Nanobody variants against a BrnT family toxin

Target, a bacterial BrnT family toxin: MLFDWDEEKAKSNQAKHNVSFDEASSVFDDPLFLTFADPEHSLQERRFIIMGESAQGRLLVVAYTDRAETTRLISARLATRKERKAYESDL

Starting nanobody, numbered sequentially along the chain: EVQLVESGGGVVQPGGSLRLSCAASGFTISDYQMYWYRQAAGIERELIAYISQNGRTAYVDSVKGRFTISRDNSENTMYLQMNSLRAEDTGLYYCARADFGWDKETGEIVRSFHWGQGTLVTVSS

This is the structural model for those sequences.
């Protein structure tokens, strides 16, 4: 899977959330990831949300959009404790 | 009405194969993230695999390389191809539709499921 992003957004995201987009891209390798469409933020292009564990072992919430050959990363943050429960609780 | 109907379960020897089907009605299967879970006797349901709206798949480690999730959008049906079956794969297999969204009060992700009735897989010699 190929990723791209706006470098200025990556810098601001790192500063605000302490999450690099390199780490965020590793969430797509989590076999237990959750994803859904985000229609409230899909004004010009369809946005999706993925939640999963990064290669560094942190649970992240990553906003992205699909491109023809790449996945474009938009933002990334740590999941909250309640979101981790939703990720780990299947029922 | 939303319905999920599993089929394809049965009795098979260790090392054998089965293909499970999940026929969906009342919604378009490709509009949702779809899941396979299984439940052995006396144990909570455990996640096996899922397929996202855009066709991305994920598997738990215990089935990776042996199981393949897929869907046929023209038949509105999801599948689970199970190869190299083991005794520990015995259980009731469910498909599920996940509805994800934002909690309006907290802005946090929440998930709910719509479940099928299950199809039984027994791996024994």
């Amino acid at each position: 899977m190929l990723f791209d992003w706006d470098e200025e957004k990556a810098k601001s995201n790192q500063a605000k959330h302490n999450v690099s987009f390199d780490e965020a891209s590793s969430v797509f390798d989590d076999p237990l990831f959750l994803t859904f469409a985000d229609p409230e933020h899909s004004l010009q292009e369809r946005r999706f949300i993925i939640m999963g564990e990064s290669a560094q072992g942190r649970l992240l919430v990553v906003a992205y959009t699909d491109r023809a050959e790449t996945t474009r990363l938009i933002s990334a943050r740590l999941a909250t404790r309640k979101e981790r429960k939703a990720y780990e609780s299947d029922l | 009405e939303v319905q999920l109907v599993e089929s394809g379960g049965g009795v098979v020897q260790p090392g054998g194969s089965l293909r499970l089907s999940c026929a969906a009605s009342g919604f378009t299967i490709s509009d949702y993230q779809m899941y396979w879970y299984r439940q052995a006797a006396g144990i909570e349901r455990e996640l096996i695999a899922y397929i996202s709206q855009n066709g991305r798949t994920a598997y738990v480690d215990s089935v990776k390389g042996r199981f393949t999730i897929s869907r046929d959008n023209s038949e509105n049906t999801m599948y689970l191809q199970m190869n190299s079956l083991r005794a520990e794969d015995t259980g009731l297999y469910y498909c599920a539709r996940a509805d994800f969204g934002w909690d309006k009060e907290t802005g946090e992700i929440v998930r709910s499921f719509h479940w099928g009735q299950g199809t039984l897989v027994t791996v024994s010699s």

All structures and binding outcomes here are computed predictions, and none was checked by experiment.

1. With phenylalanine in place of Ile109 in CDR3, the nanobody was predicted to bind more weakly than the starting design. Ile109 had nestled against the target's Phe36, Met51, Val61 and Glu83, with its backbone hydrogen-bonded to Glu83. The candidate had no reliable pose, possibly because this largely hydrophobic pocket could not accommodate a rigid aromatic ring. The starting design remained the current lead.

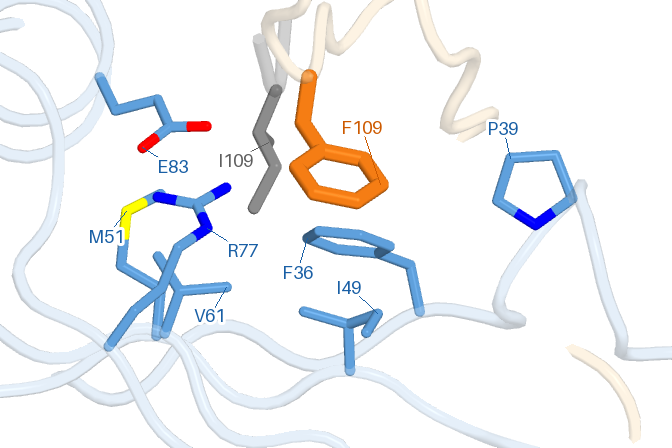
Phenylalanine (orange) in place of Ile109 (gray), with target residues including Phe36, Met51, Val61 and Glu83 in blue. The close-ups each come from a single predicted structure, whose polar contacts are dashed; the description keeps to bonds found in a majority of the models.

2. Valine in place of Ile109 scored below the current lead. Valine keeps isoleucine's branching but is a carbon shorter, and the model could not place this candidate with confidence. Taken with the phenylalanine result, this suggested that the pocket lined by the target's Phe36, Met51 and Val61 needed a particular size and shape as well as hydrophobicity.

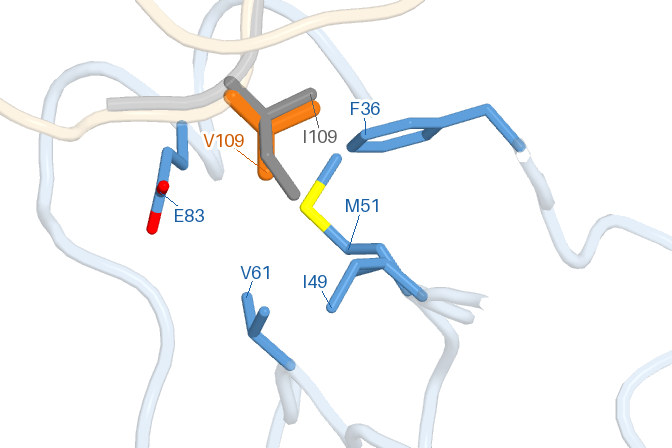
Valine in place of Ile109, shown with the target's Phe36, Ile49, Met51, Val61 and Glu83.

3. Arginine in place of Glu108 in CDR3 was predicted to impair binding. The glutamate had hydrogen-bonded to the target's Thr80 and rested against the helical residues Lys82 and Glu83. No dependable pose emerged with arginine. Reversing the charge beside Lys82 was a plausible cause, as was losing the bond to Thr80.

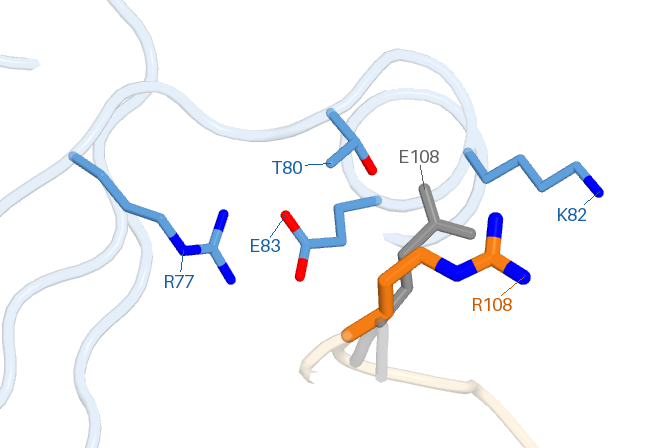
Arginine in place of Glu108, near the target's Arg77, Thr80, Lys82 and Glu83.

4. Valine in place of Tyr50 in CDR2, together with arginine in place of Glu108, gave weaker predicted binding than the current lead. Tyr50 had lain against the target's Leu32 and Phe33 and hydrogen-bonded to their backbone, which a valine side chain cannot do. The candidate's pose was uncertain. Since Arg108 had been unfavorable alone, valine's own effect could not be separated out.

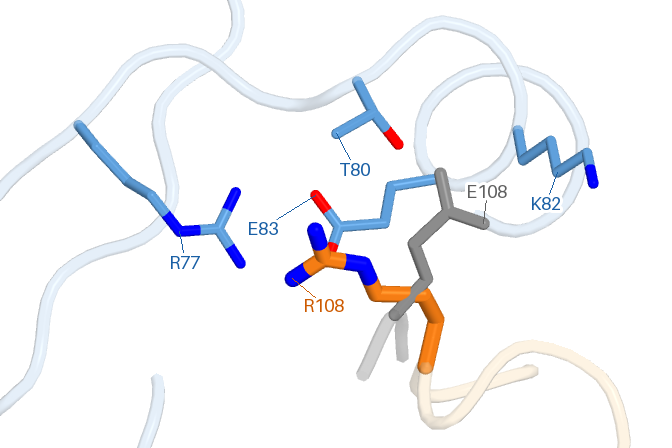
Arginine in place of Glu108 in the double substitution, with the target's Arg77, Thr80, Lys82 and Glu83.

5. With tyrosine in place of Arg56 in CDR2, the nanobody was predicted to bind far more tightly. Arg56 had touched the target's Met1 and Phe28, whereas Tyr56 sat on Pro31 and Leu32 in a shifted pose. The binder's Ser52 and Gln53 gained hydrogen bonds to the target backbone at Pro31 and Thr35, respectively, and its Asn54 came against Pro31. An uncharged ring probably suited this nonpolar stretch of loop and helped CDR2 settle along it. This candidate became the current lead.

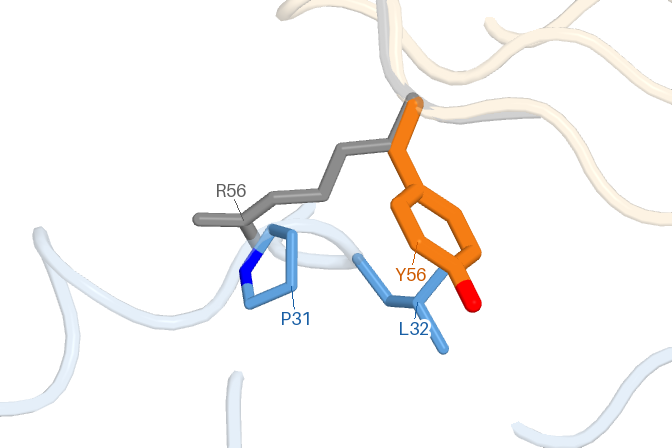
Tyrosine in place of Arg56 beside the target's Pro31 and Leu32, with the old binder laid onto the new pose.

6. Leucine in place of Arg111 in CDR3 left the nanobody far less likely to bind, by the model. In the current lead, Arg111 only grazed the target's Ala86, Glu88, Ser89 and Asp90, yet its replacement yielded no trustworthy pose. Such light contacts did not explain so large a drop, although a positive charge may have mattered near this acidic tail.

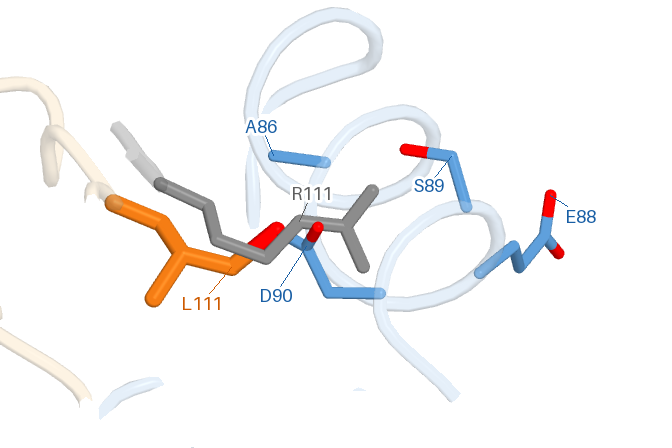
Leucine in place of Arg111, with the target's Ala86, Glu88, Ser89 and Asp90.

7. Leucine in place of Tyr50 in CDR2 and threonine in place of Gly101 in CDR3 were together predicted to improve binding. In the shifted pose, Tyr50 had contacted the target's Leu32, Ser89 and Leu91; Leu50 kept only Leu91. Gly101 had brushed the target's Phe36, and Thr101 made no lasting contact. Elsewhere, the binder's Arg111 now leaned on Ala86 and hydrogen-bonded to the target backbone at Ala86 and Glu88. A better-seated target tail may have accounted for the gain, but neither substitution was tested alone. Both were carried forward in the current lead.

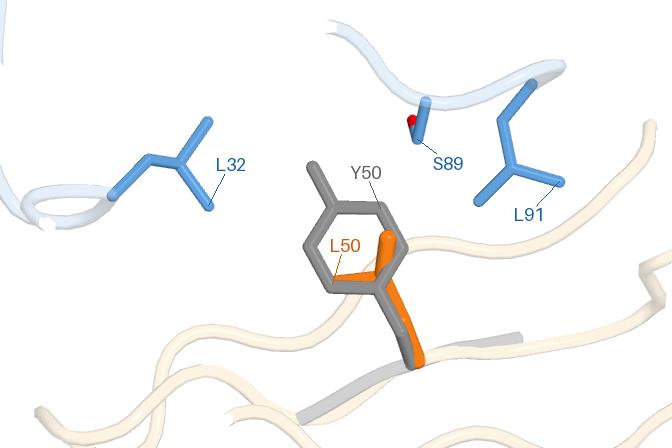
Leucine in place of Tyr50, with the target's Leu32, Ser89 and Leu91.

8. Proline in place of Gln33 in CDR1 left predicted binding about the same. Both residues rested on the target's strand residue Leu34, which suggested that this contact did not depend on glutamine's amide. The current lead kept Gln33.

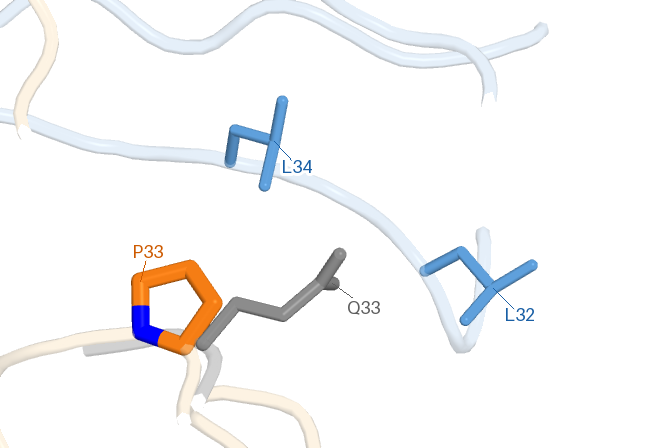
Proline in place of Gln33, near the target's Leu32 and Leu34.

9. Arginine in place of Ser52 in CDR2 scored far below the current lead. The serine had hydrogen-bonded to the backbone of the target's Pro31 and touched Leu32. With arginine, the model found no convincing arrangement of the complex. A long, charged side chain probably could not fit where a small hydroxyl had approached the target loop so closely.

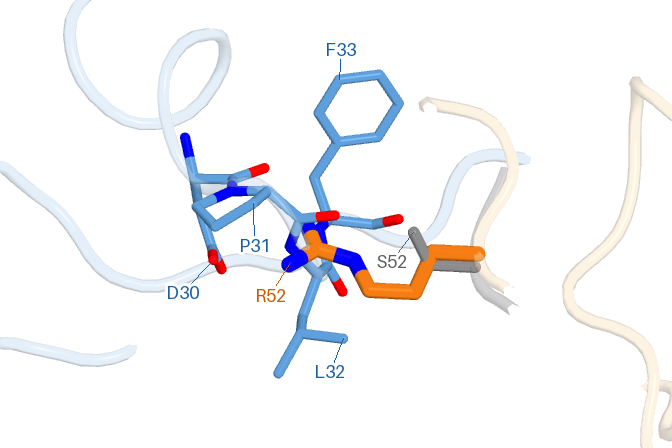
Arginine in place of Ser52, laid onto the earlier design's pose beside the target's Asp30, Pro31, Leu32 and Phe33.

10. With tryptophan in place of Asn54 in CDR2, predicted binding was far weaker. Asn54 had lain against the target's Pro31 and Phe33, and the candidate could not be positioned reliably. Those nonpolar neighbors might seem to suit an aromatic residue, but the broad, rigid indole may have been too awkward for the space.

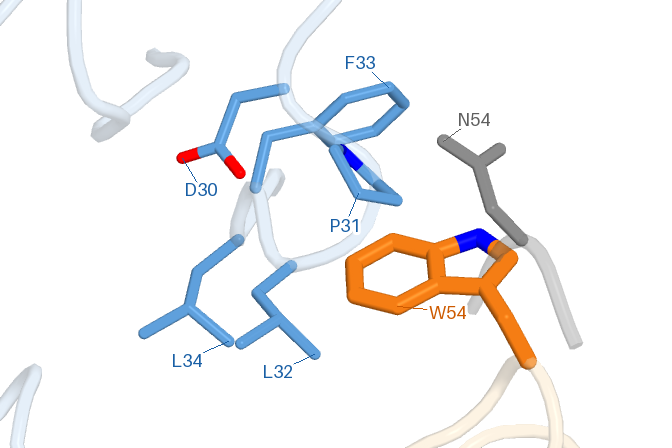
Tryptophan in place of Asn54, with the target's Asp30 through Leu34.

11. Lysine in place of Ala58 in CDR2 made the nanobody more likely to bind, by the model. Alanine had scarcely reached the target's Leu91. Lysine lay against both Leu32 and Leu91 and hydrogen-bonded to the Leu91 backbone, while the binder's framework residue Val60 also gained contact with Leu91. Lysine's long hydrocarbon stem and polar tip appeared well matched to the leucines and the end of the target chain. This candidate became the current lead.

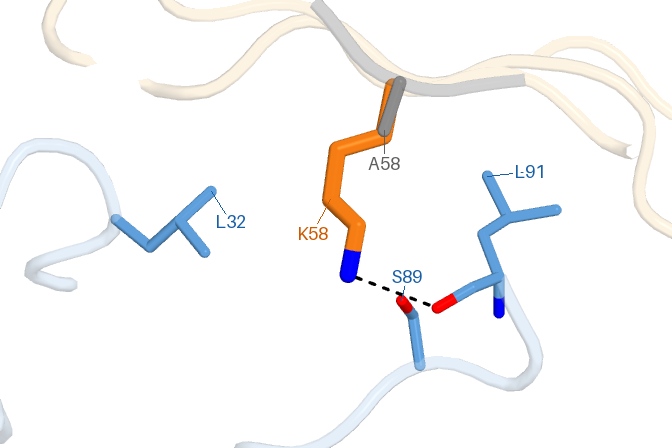
Lysine in place of Ala58, with the target's Leu32, Ser89 and Leu91.

12. Histidine in place of Phe100 and alanine in place of Gly107, both in CDR3, were predicted to impair binding severely. His100 kept phenylalanine's contacts with the target's Leu34 and Phe36 but lost Ala86. Gly107 had skimmed the target's Arg77 and Glu83, and Ala107 skimmed only Glu83. In CDR2, Gln53 lost its contact with the target's Leu34 and a hydrogen bond to Thr35, and Lys58 parted from Leu32. Either a more polar ring on a hydrophobic patch or the loss of glycine's flexibility could have been responsible.

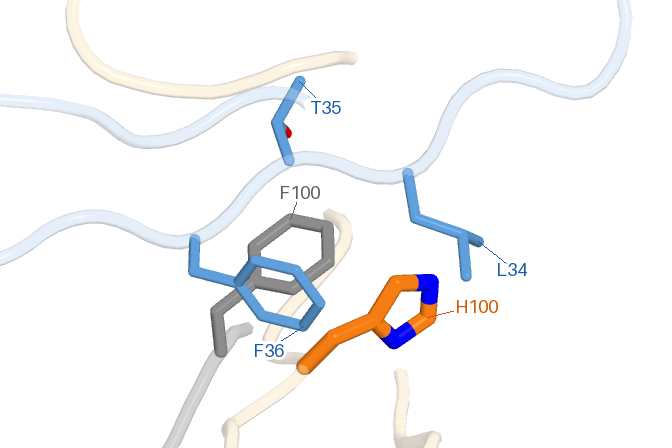
Histidine in place of Phe100 beside the target's Leu34, Thr35 and Phe36, with the old binder laid onto the new pose.

13. The candidate with glycine in place of Lys58 was predicted to bind much more weakly than the current lead. Glycine kept none of lysine's hold on the target's Leu32 and Leu91, and the binder's Ser52 also slipped off Leu32. This supported the inference that a side chain spanning those leucines helped anchor CDR2.

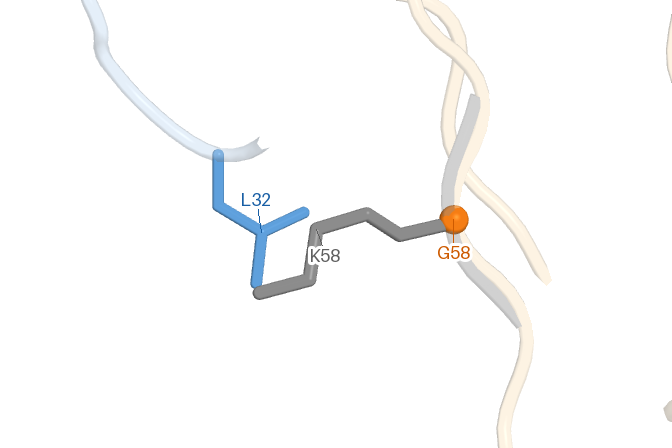
Glycine in place of Lys58 near the target's Leu32, with the old binder laid onto the new pose.

14. Valine in place of Tyr56 scored about level with the current lead. Valine still covered the target's Pro31 and Leu32, although the binder's Ser52 and Lys58 lost contact with Leu32, and its Gln53 with Leu34. Nonpolar surface at position 56 therefore seemed to matter more than the ring or its hydroxyl. Tyr56 was retained.

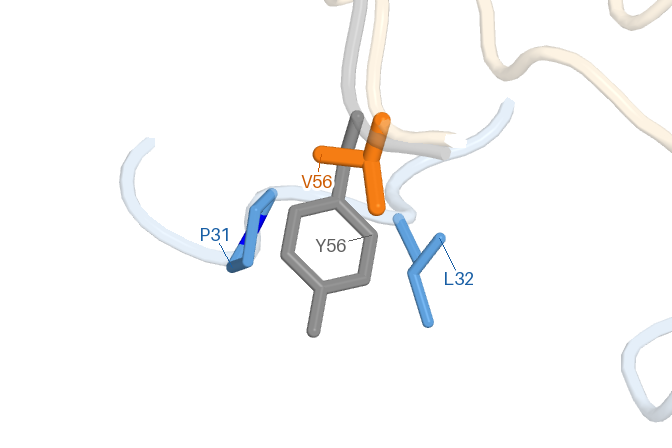
Valine in place of Tyr56, with the target's Pro31 and Leu32.

15. Predicted binding was weaker with isoleucine in place of Lys58. Isoleucine still touched the target's Leu32 and Leu91 but made no hydrogen bond to the Leu91 backbone. The binder's Gln33, Tyr35 and Arg111 gained hydrogen bonds to the target's Ser89, while Gln53 lost its contact with Leu34 and Arg111 its bond to the Glu88 backbone. The new bonds apparently did not compensate, suggesting that lysine's amine contributed something that packing alone could not.

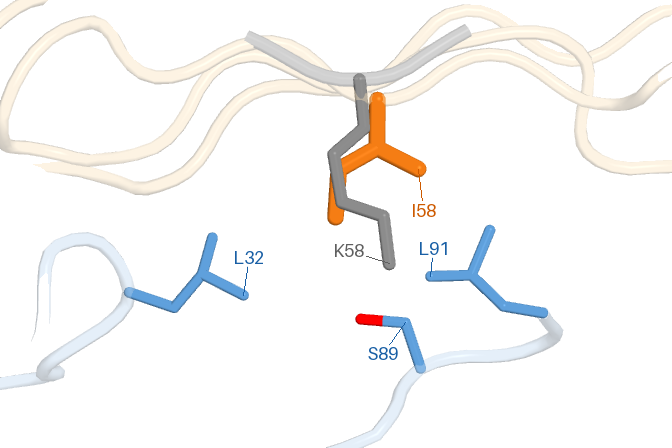
Isoleucine in place of Lys58, with the target's Leu32, Ser89 and Leu91.

16. Isoleucine in place of Asn54, combined with asparagine in place of Ile109, scored far below the current lead. Asn54 had touched the target's Phe33, and Ile109 had occupied the pocket at Phe36, Met51 and Val61. No credible pose was obtained. A polar amide in that pocket was a likely liability, given the earlier sensitivity of position 109, but Ile54 may also have contributed.

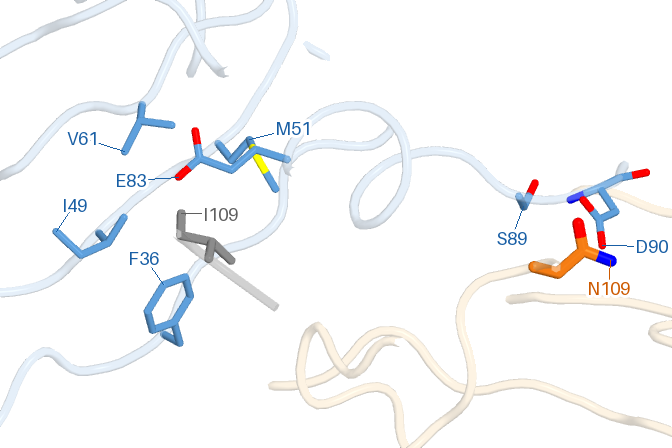
Asparagine in place of Ile109, laid onto the earlier design's pose with target residues including Phe36, Met51, Val61 and Glu83.

17. With arginine in place of Asn54, the nanobody was predicted to bind about as tightly as the current lead. Arginine kept the contact with the target's Phe33, added Pro31, and hydrogen-bonded to the backbone of Phe28 and Asp29. Flexibility may explain why it was tolerated where tryptophan was not, but the added contacts brought no clear predicted gain. Asn54 stayed.

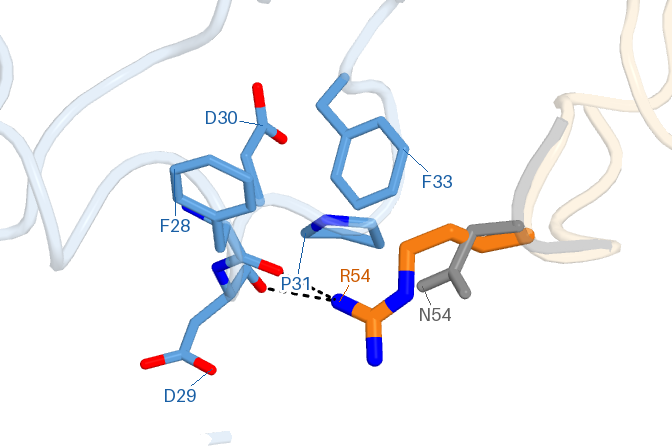
Arginine in place of Asn54, with the target's Phe28, Asp29, Asp30, Pro31 and Phe33.

18. Phenylalanine in place of Tyr56, together with serine in place of Lys58, made binding less likely, by the model. Phe56 preserved the contacts with the target's Pro31 and Leu32, whereas Ser58 hardly reached Leu91. The binder's Trp102 gained contact with the target's Phe36. Shortening residue 58 was the likelier cause, in line with the other variants there, although this pair did not isolate it. The current lead was unchanged.

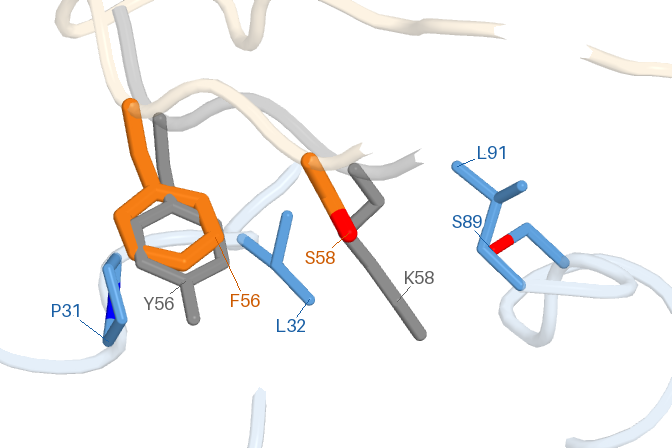
Phenylalanine in place of Tyr56 and serine in place of Lys58, with the target's Pro31, Leu32, Ser89 and Leu91.

The best design overall was candidate 11, which differed from the start by Leu50, Tyr56, Lys58 and Thr101. It was predicted to bind far more tightly than the starting nanobody, and its interface was modelled with confidence.

Final nanobody: EVQLVESGGGVVQPGGSLRLSCAASGFTISDYQMYWYRQAAGIERELIALISQNGYTKYVDSVKGRFTISRDNSENTMYLQMNSLRAEDTGLYYCARADFTWDKETGEIVRSFHWGQGTLVTVSS

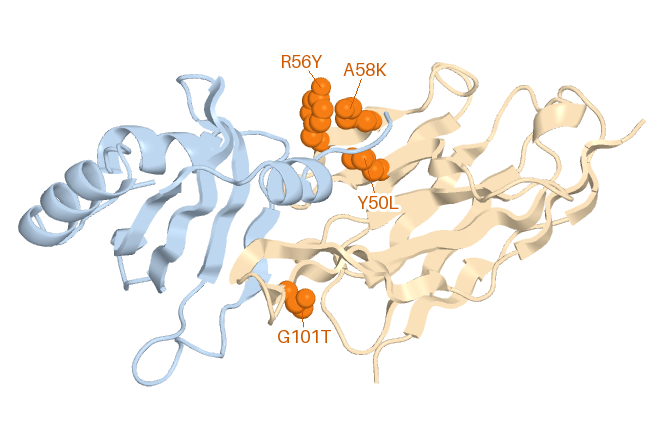
The whole final complex, with the target in pale blue, the binder in pale orange and the side chains that differ from the start as orange spheres.

Against this target, the predictions favored a CDR2 that followed the loop from Pro31 to Phe33 and reached the terminal Leu91. Binder position 56 did best with nonpolar surface over Pro31 and Leu32, from either tyrosine or valine. Position 58 favored lysine, which combined packing with a hydrogen bond, over shorter or purely hydrophobic residues. The binder's small Ser52 and its Gln53 supplied hydrogen bonds to the target backbone, while its Leu47, Leu50 and Val60 gathered around the target's Leu91.

In CDR3, the predictions favored keeping hydrophobic side chains on the target's strands: Phe100 on Leu34 and Phe36, Trp102 on Ile49 with a hydrogen bond to Asp38, and a closely fitting Ile109 among Phe36, Met51 and Val61. They also favored an acidic Glu108 beside the target's Thr80 and Lys82, and a basic Arg111 along its acidic tail. They tolerated proline at binder position 33 and arginine at 54. They argued against resizing Ile109, reversing the charge at 108, or placing leucine at 111, arginine at 52 or tryptophan at 54. More polar residues at 100 and 109 also looked unfavorable, though these were tested only in paired substitutions.